Designing a minibinder against a DUF4469 domain-containing protein

The starting design was an 84-residue, largely helical minibinder, modelled against a DUF4469 domain-containing protein from Planctomycetaceae.

Target sequence: MYSYDVKVLPENTSLWGGAGITKPISGNALLICRNDELGVPLNLFTQNRDDLEIPFGTLAPGETYIFRLNEITLVGAKTTDDVSDSVVRCTIVCPQSS

Starting design: DNHPFPLSVEVLSEEKNFEQFAQMLREHLPNPKAAERYIKGLRKIVKKPASKKQYKRSLRRFARKNRKDKNIVRIVEFILESMN

In silico complex, binder last:
């Protein structure tokens, strides 16, 4: 398991995949994300290897969502207002054979 | 140590790794009482020596019992997939 926090801004903020030289985890992995209880609602988006997919809309304060990272190259978020930020706690887990 | 490692029964059967997994559940699951219940149930499954088939059966039963909580189901299904 690999855990970290991201301060999500009104601007497009990478939760995973877009941080410089980091490449997508090949194979089957999970990204587990929780928006802090004291945060604000977030808009979520993803991009895969072949086509752009937008899996859903918002992640409320205190809510958790789990992404499968097969073919996902970027997971991003931004706050729903122009002034707030939120902390998102992230964890990546991998399958045994990888 | 905060290193990527496989989420599998073999990994989780070691107490050090299970403690990290349990802490992740506490931090990520919105209901603290449910998180403790899941931790207790999953510890019981992975700490008991069993065959691969028995682990799969126990994990599937656990997921079915908790089917209303999509987050824990998704995590358990990931563990099951790692055993294929």

The binder's N-terminal loop lay against both ends of the target chain, touching M1, Y2 and V93 to Q96. From helix 2, binder M24 and H28 rested on strands around target I32 and T91. From helix 5, binder I75 met target I32 and I66, while binder F78 covered a patch including target L30, V93 and P95.

All structures and changes in binding described here were computed, not measured. Each trial edited the binder and was compared with the baseline, the best design up to that point.

Trial 1. Q20→K and R74→F were made together. In helix 2, Q20 had grazed target M1; in helix 5, R74 had lain against target I66 and hydrogen-bonded to its backbone. The binder bearing both edits was predicted to stick better than the starting design, and became the baseline. K20 now rested on target Y2, and F74 on target L30, I66 and R68. Added nonpolar contact may have helped, as may removing a positive charge near target R68, but neither edit was isolated.

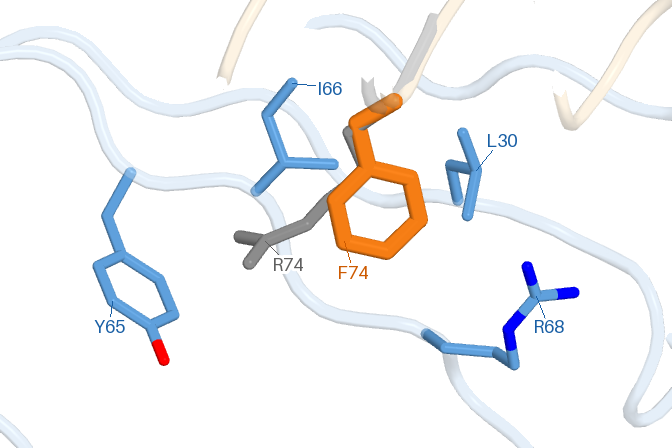
R74→F beside target L30, Y65, I66 and R68, with the old side chain gray, the new one orange and the target's residues blue. Throughout, dashed lines are the polar contacts of just the one model drawn; the text goes by what most predictions agree on, which may be fewer bonds.

Trial 2. F5→P changed a loop residue that touched target Y2 and V93 and formed backbone hydrogen bonds with target I92 and C94. Computationally, this binder bound unfavorably compared with the baseline, and was dropped. No reliable pose emerged. Proline lacks both an aromatic ring and a backbone NH, so it probably could not maintain those contacts.

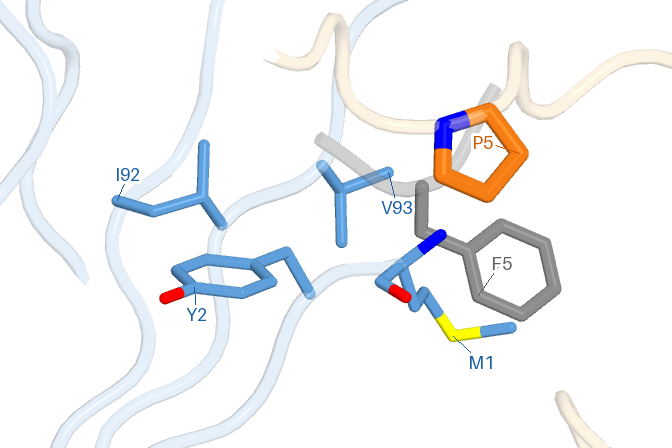
F5→P with target M1, Y2, I92 and V93.

Trial 3. D1→N and L7→Y both altered the N-terminal loop. D1 had no lasting contact, whereas L7 leaned on target V93 and paired its backbone with target C94. The edits produced much looser predicted binding and were discarded. The binder's placement was uncertain, but a bulky tyrosine may have fitted poorly against target V93.

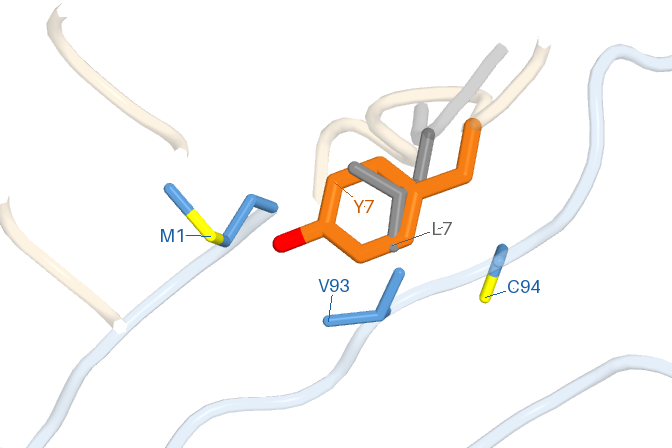
L7→Y near target M1, V93 and C94.

Trial 4. P6→N and L29→I replaced loop residues that, respectively, touched target Y2 and made a backbone hydrogen bond to target R34. This binder was expected to stick far worse than the baseline, which stayed in place. It had no dependable pose. Losing proline's rigidity or branching the side chain close to the backbone could each have disturbed a loop.

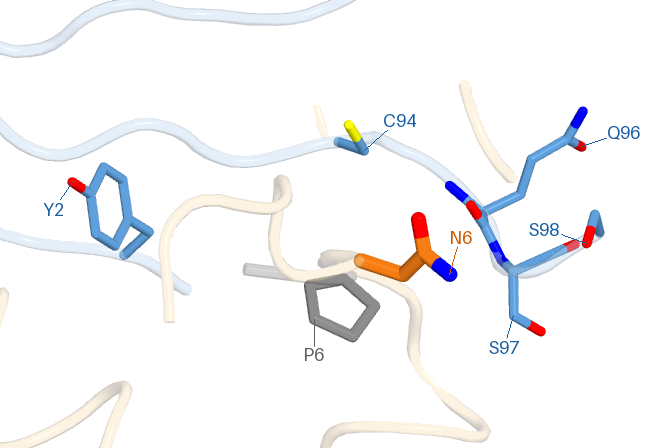
P6→N with target Y2, C94 and Q96.

Trial 5. P30→Q was paired with N71→H. Loop residue P30 had only brushed target R34 and G62, and N71 in helix 5 had touched target I66. Computationally, the binder compared very favorably with the baseline and replaced it. Both new residues hydrogen-bonded to the backbone of target T64; Q30 also lay against target E63 and T64, and H71 against target T64 and I66. Satisfying exposed backbone groups on this strand probably helped, although the credit could not be divided.

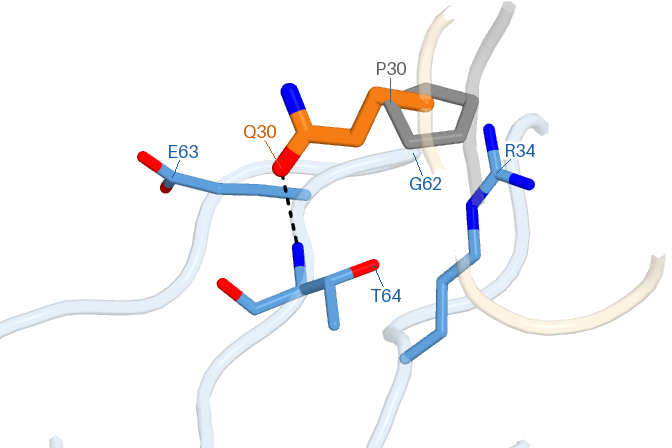
P30→Q alongside target R34, G62, E63 and T64.

Trial 6. F74→M exchanged the ring lying on target L30, I66 and R68 for a flexible nonpolar chain. This edit produced tighter predicted binding and was carried forward. M74 touched only target I66, and binder S82 lost contact with target P95. These losses did not explain the gain, though methionine may have fitted with less strain.

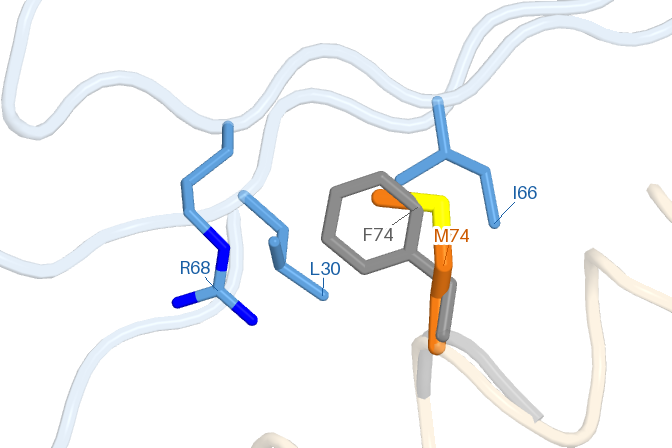
F74→M beside target L30, I66 and R68.

Trial 7. N2→Y and Q30→W introduced aromatic rings into two loops. N2 had rested on target Y4, while Q30 had touched target E63 and bonded to the backbone of target T64. The binder was predicted to stick far worse than the baseline and was set aside. Without a trustworthy pose the cause was unclear, but tryptophan may have been too bulky to replace glutamine along the strand.

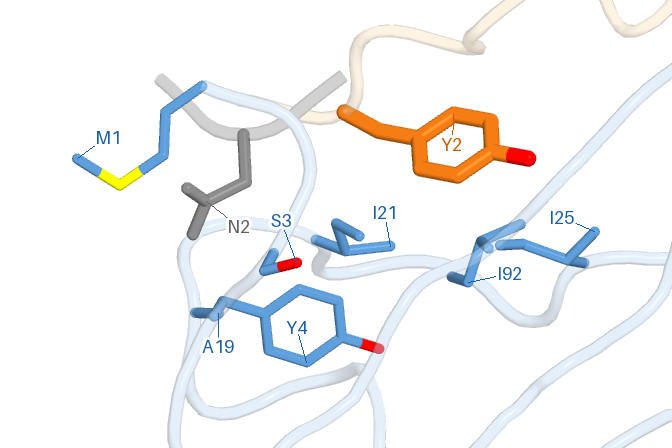
N2→Y near target M1, Y4, I21 and I25, with the variant laid onto the earlier design's pose.

Trial 8. E27→Y came with L29→V. E27 in helix 2 had formed a salt bridge with target R89 and a hydrogen bond with target S3, and the backbones of both residues had bonded to target R34. Computationally, the variant bound far less favorably than the baseline and was not kept. Y27 still reached target R34 and R89 but lost the salt bridge and the bond to target S3. V29 made no lasting contact, and binder Q30 lost its bond to target T64. Disruption of this polar network probably accounted for the decline.

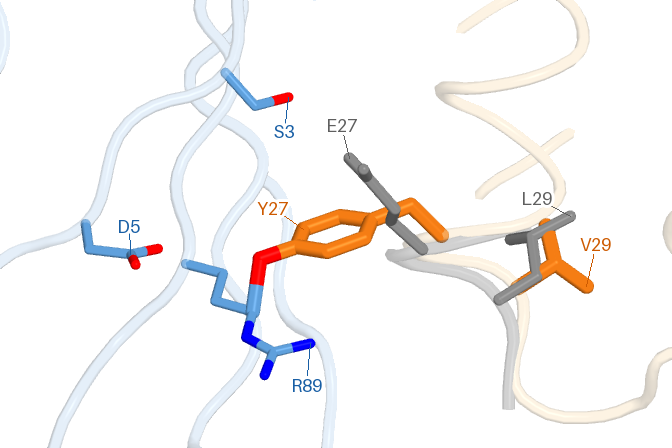
E27→Y and L29→V, with target S3, D5 and R89.

Trial 9. L7→R and E27→L replaced the leucine on target V93 and the glutamate paired with target R89. Together they produced much looser predicted binding, leaving the baseline unchanged. No pose could be trusted. Either putting a charge on a nonpolar patch or removing a salt bridge could have been responsible.

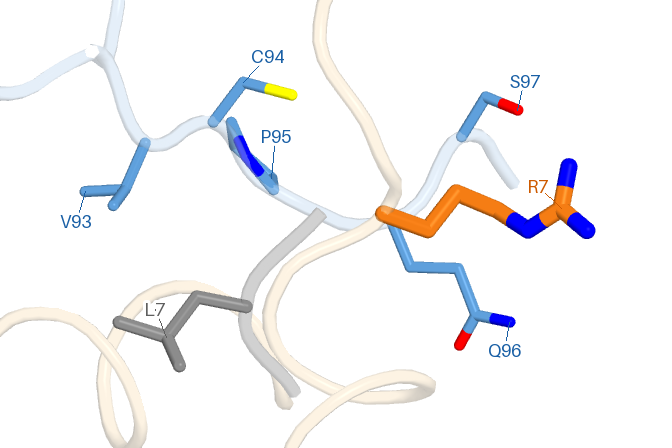
L7→R near target V93 through S97, with the variant laid onto the earlier design's pose.

Trial 10. D1→P and F5→Q changed a residue that skimmed target M1 and the phenylalanine lying on target Y2 and V93. The binder was modelled as sticking far worse than the baseline and was dropped. P1 had no stable contact, and the backbone of Q5 bonded to target M1 instead of target I92 and C94. Binder K20 also left target Y2. The ring may have been needed to hold the loop in register.

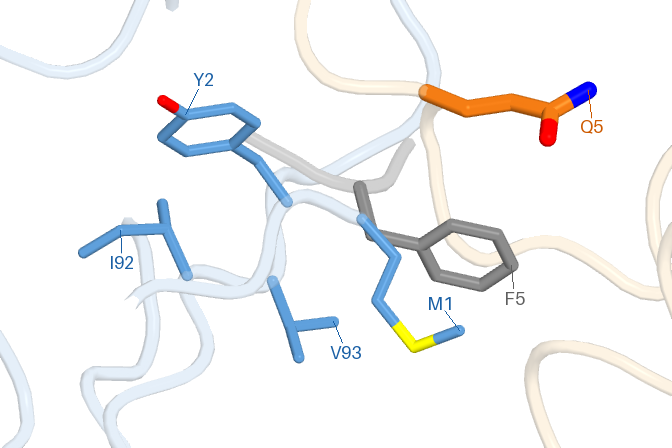
F5→Q with target M1, Y2, I92 and V93.

Trial 11. F5→V shortened that same side chain, and R26→N altered a helix 2 residue at the fringe of target R34. Computationally, this binder compared very unfavorably with the baseline and was discarded. N26 remained marginal, while V5 moved to target M1, and binder S8 and V11 lost target Q96. The similar slip with glutamine and valine suggested that nonpolar character alone was not enough at position 5.

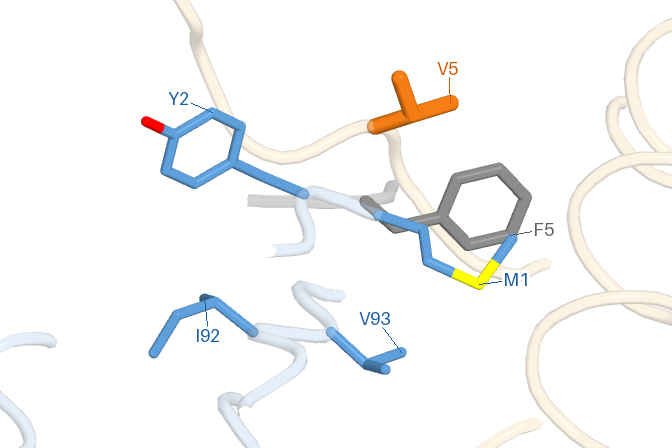
F5→V with target M1, Y2, I92 and V93.

Trial 12. S8→Q and S82→D replaced two serines. S8 had hydrogen-bonded to target Q96, while S82 in helix 5 had no persistent contact. The pair produced much looser predicted binding and was not retained. No reliable pose was available to explain this, though a longer side chain at position 8 or a charge near target P95 might have fitted badly.

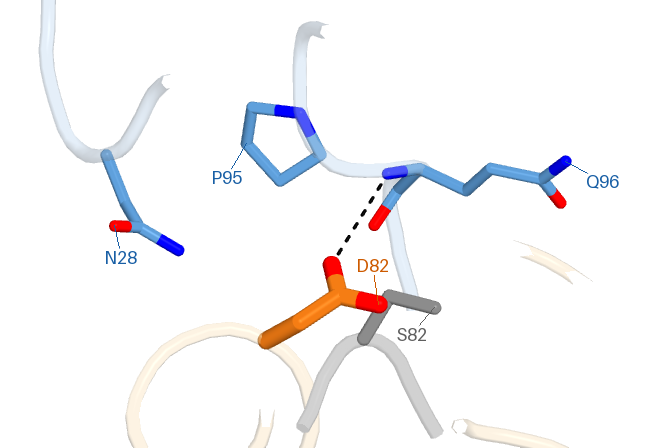
S82→D near target N28, P95 and Q96.

Trial 13. K20→E reversed the charge of the residue resting on target Y2. The binder bearing it was predicted to stick far worse than the baseline, which was kept. E20 hardly reached target M1, and the bonds from binder E27 to target S3 and from binder Q30 to the backbone of target T64 disappeared. Lysine's long chain and positive charge probably suited the tyrosine ring and helped seat helix 2.

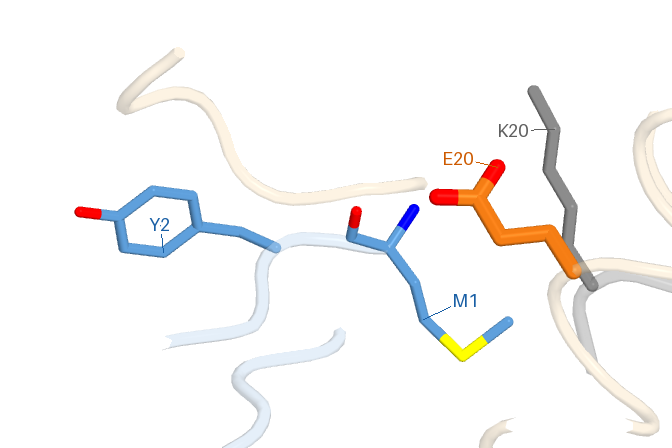
K20→E beside target M1 and Y2.

Trial 14. F5→H and K20→A changed two residues that both touched target Y2. Computationally, the binder bound less favorably than the baseline and was set aside. The pose shifted, leaving H5 grazing target N28 and A20 grazing target M1. Binder P6 moved onto target V93 to P95, and binder L7 lost its backbone bond to target C94. A smaller, polar ring and a short alanine seemed unable to preserve the arrangement.

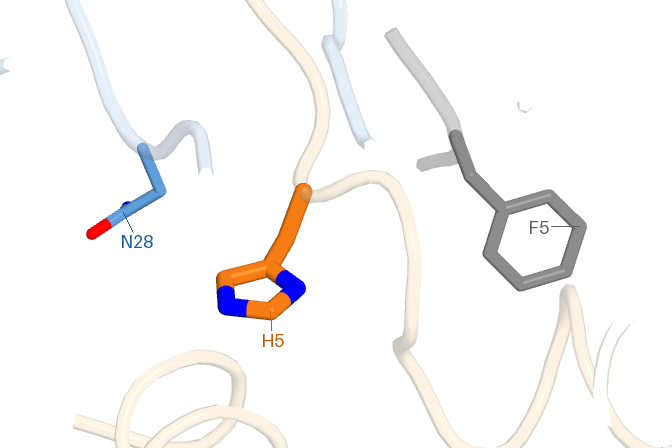
F5→H near target N28, with the old binder laid onto the new pose.

Trial 15. L7→M and I75→V were conservative swaps. L7 had lain on target V93, and I75 in helix 5 on target I32 and I66. They produced much looser predicted binding and were dropped. The pose was uncertain, but these nonpolar contacts may have depended on exact shape, with valine too short or methionine too flexible.

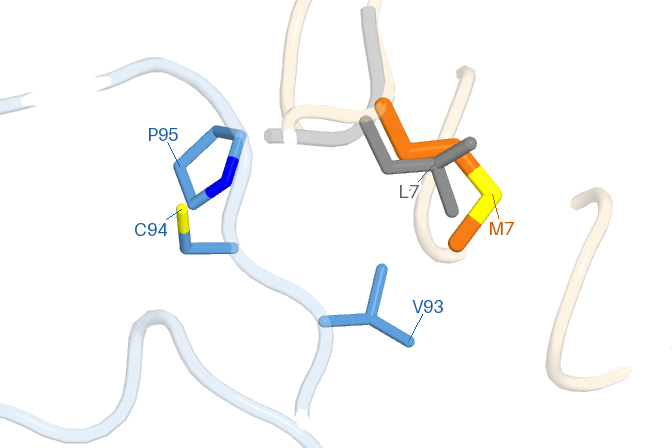
L7→M with target V93, C94 and P95.

Trial 16. N2→M and E81→Y replaced the residue on target Y4 and a helix 5 glutamate salt-bridged to target R68. This binder was expected to stick worse than the baseline and was not adopted. M2 kept target Y4 and added target I21, but Y81 only brushed target N28. Losing the salt bridge plausibly outweighed the extra nonpolar contact.

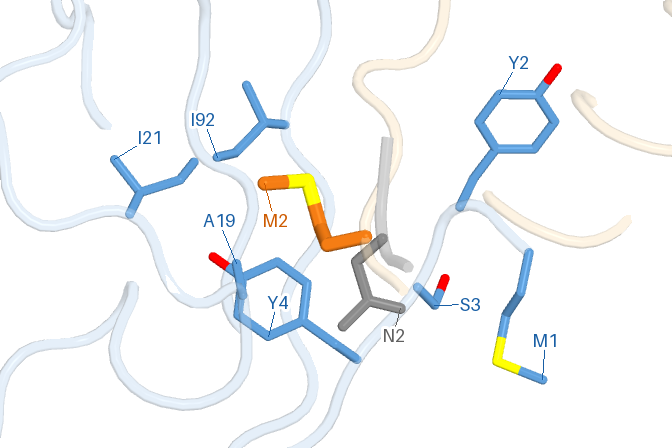
N2→M among target M1, Y2, Y4 and I21.

Trial 17. E10→K was combined with L59→F. E10 in helix 1 had scarcely touched target Q96, and L59 in helix 4 had no regular contact. Computationally, the binder bound favorably compared with the baseline and replaced it. K10 settled against target Q96, F59 made no lasting target contact, and binder F5 lost touch with target V93. Lysine's reach or better packing within the binder could have contributed; the two edits were not separated.

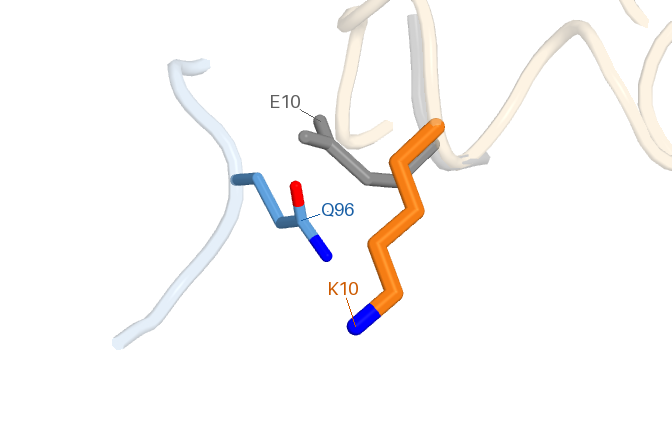
E10→K beside target Q96.

The best design overall carried E10→K, Q20→K, P30→Q, L59→F, N71→H and R74→M. It had a confidently modelled interface and was predicted to bind far better than the start.

Final design: DNHPFPLSVKVLSEEKNFEKFAQMLREHLQNPKAAERYIKGLRKIVKKPASKKQYKRSFRRFARKNRKDKHIVMIVEFILESMN

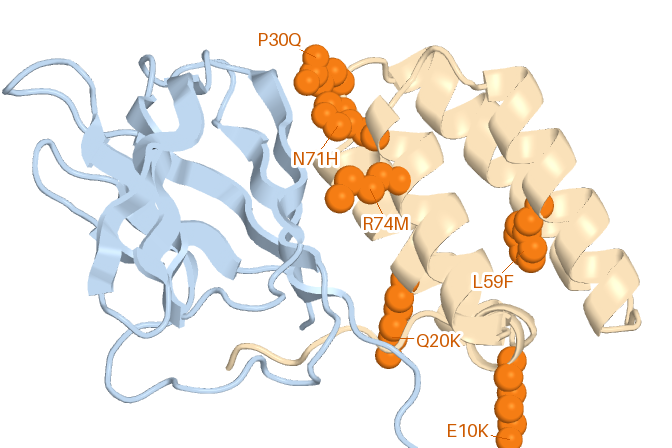
The whole final complex, with the target pale blue, the binder pale orange and side chains that differ from the start as orange spheres.

For this target, the predictions favor a binder loop whose backbone pairs with target I92 and C94, with phenylalanine at position 5 against target Y2 and leucine at 7 on target V93. They favor lysine at binder position 20, also on target Y2, and nonpolar cover from binder M24, M74, I75 and F78 across target L30, I32, I66 and V93. Binder H28 lay against target I32 and T91, although it, M24 and F78 were never varied.

Around this core, the predictions favor hydrogen-bonding side chains at binder positions 30 and 71 for the backbone of target T64, and glutamates at 27 and 81 facing target R89 and R68. They argue against replacing binder F5 or placing an acid at position 20. On the weaker evidence of paired edits, they also discourage removing either salt bridge, putting a bulky ring at 30, or reshaping binder L7, L29 or I75.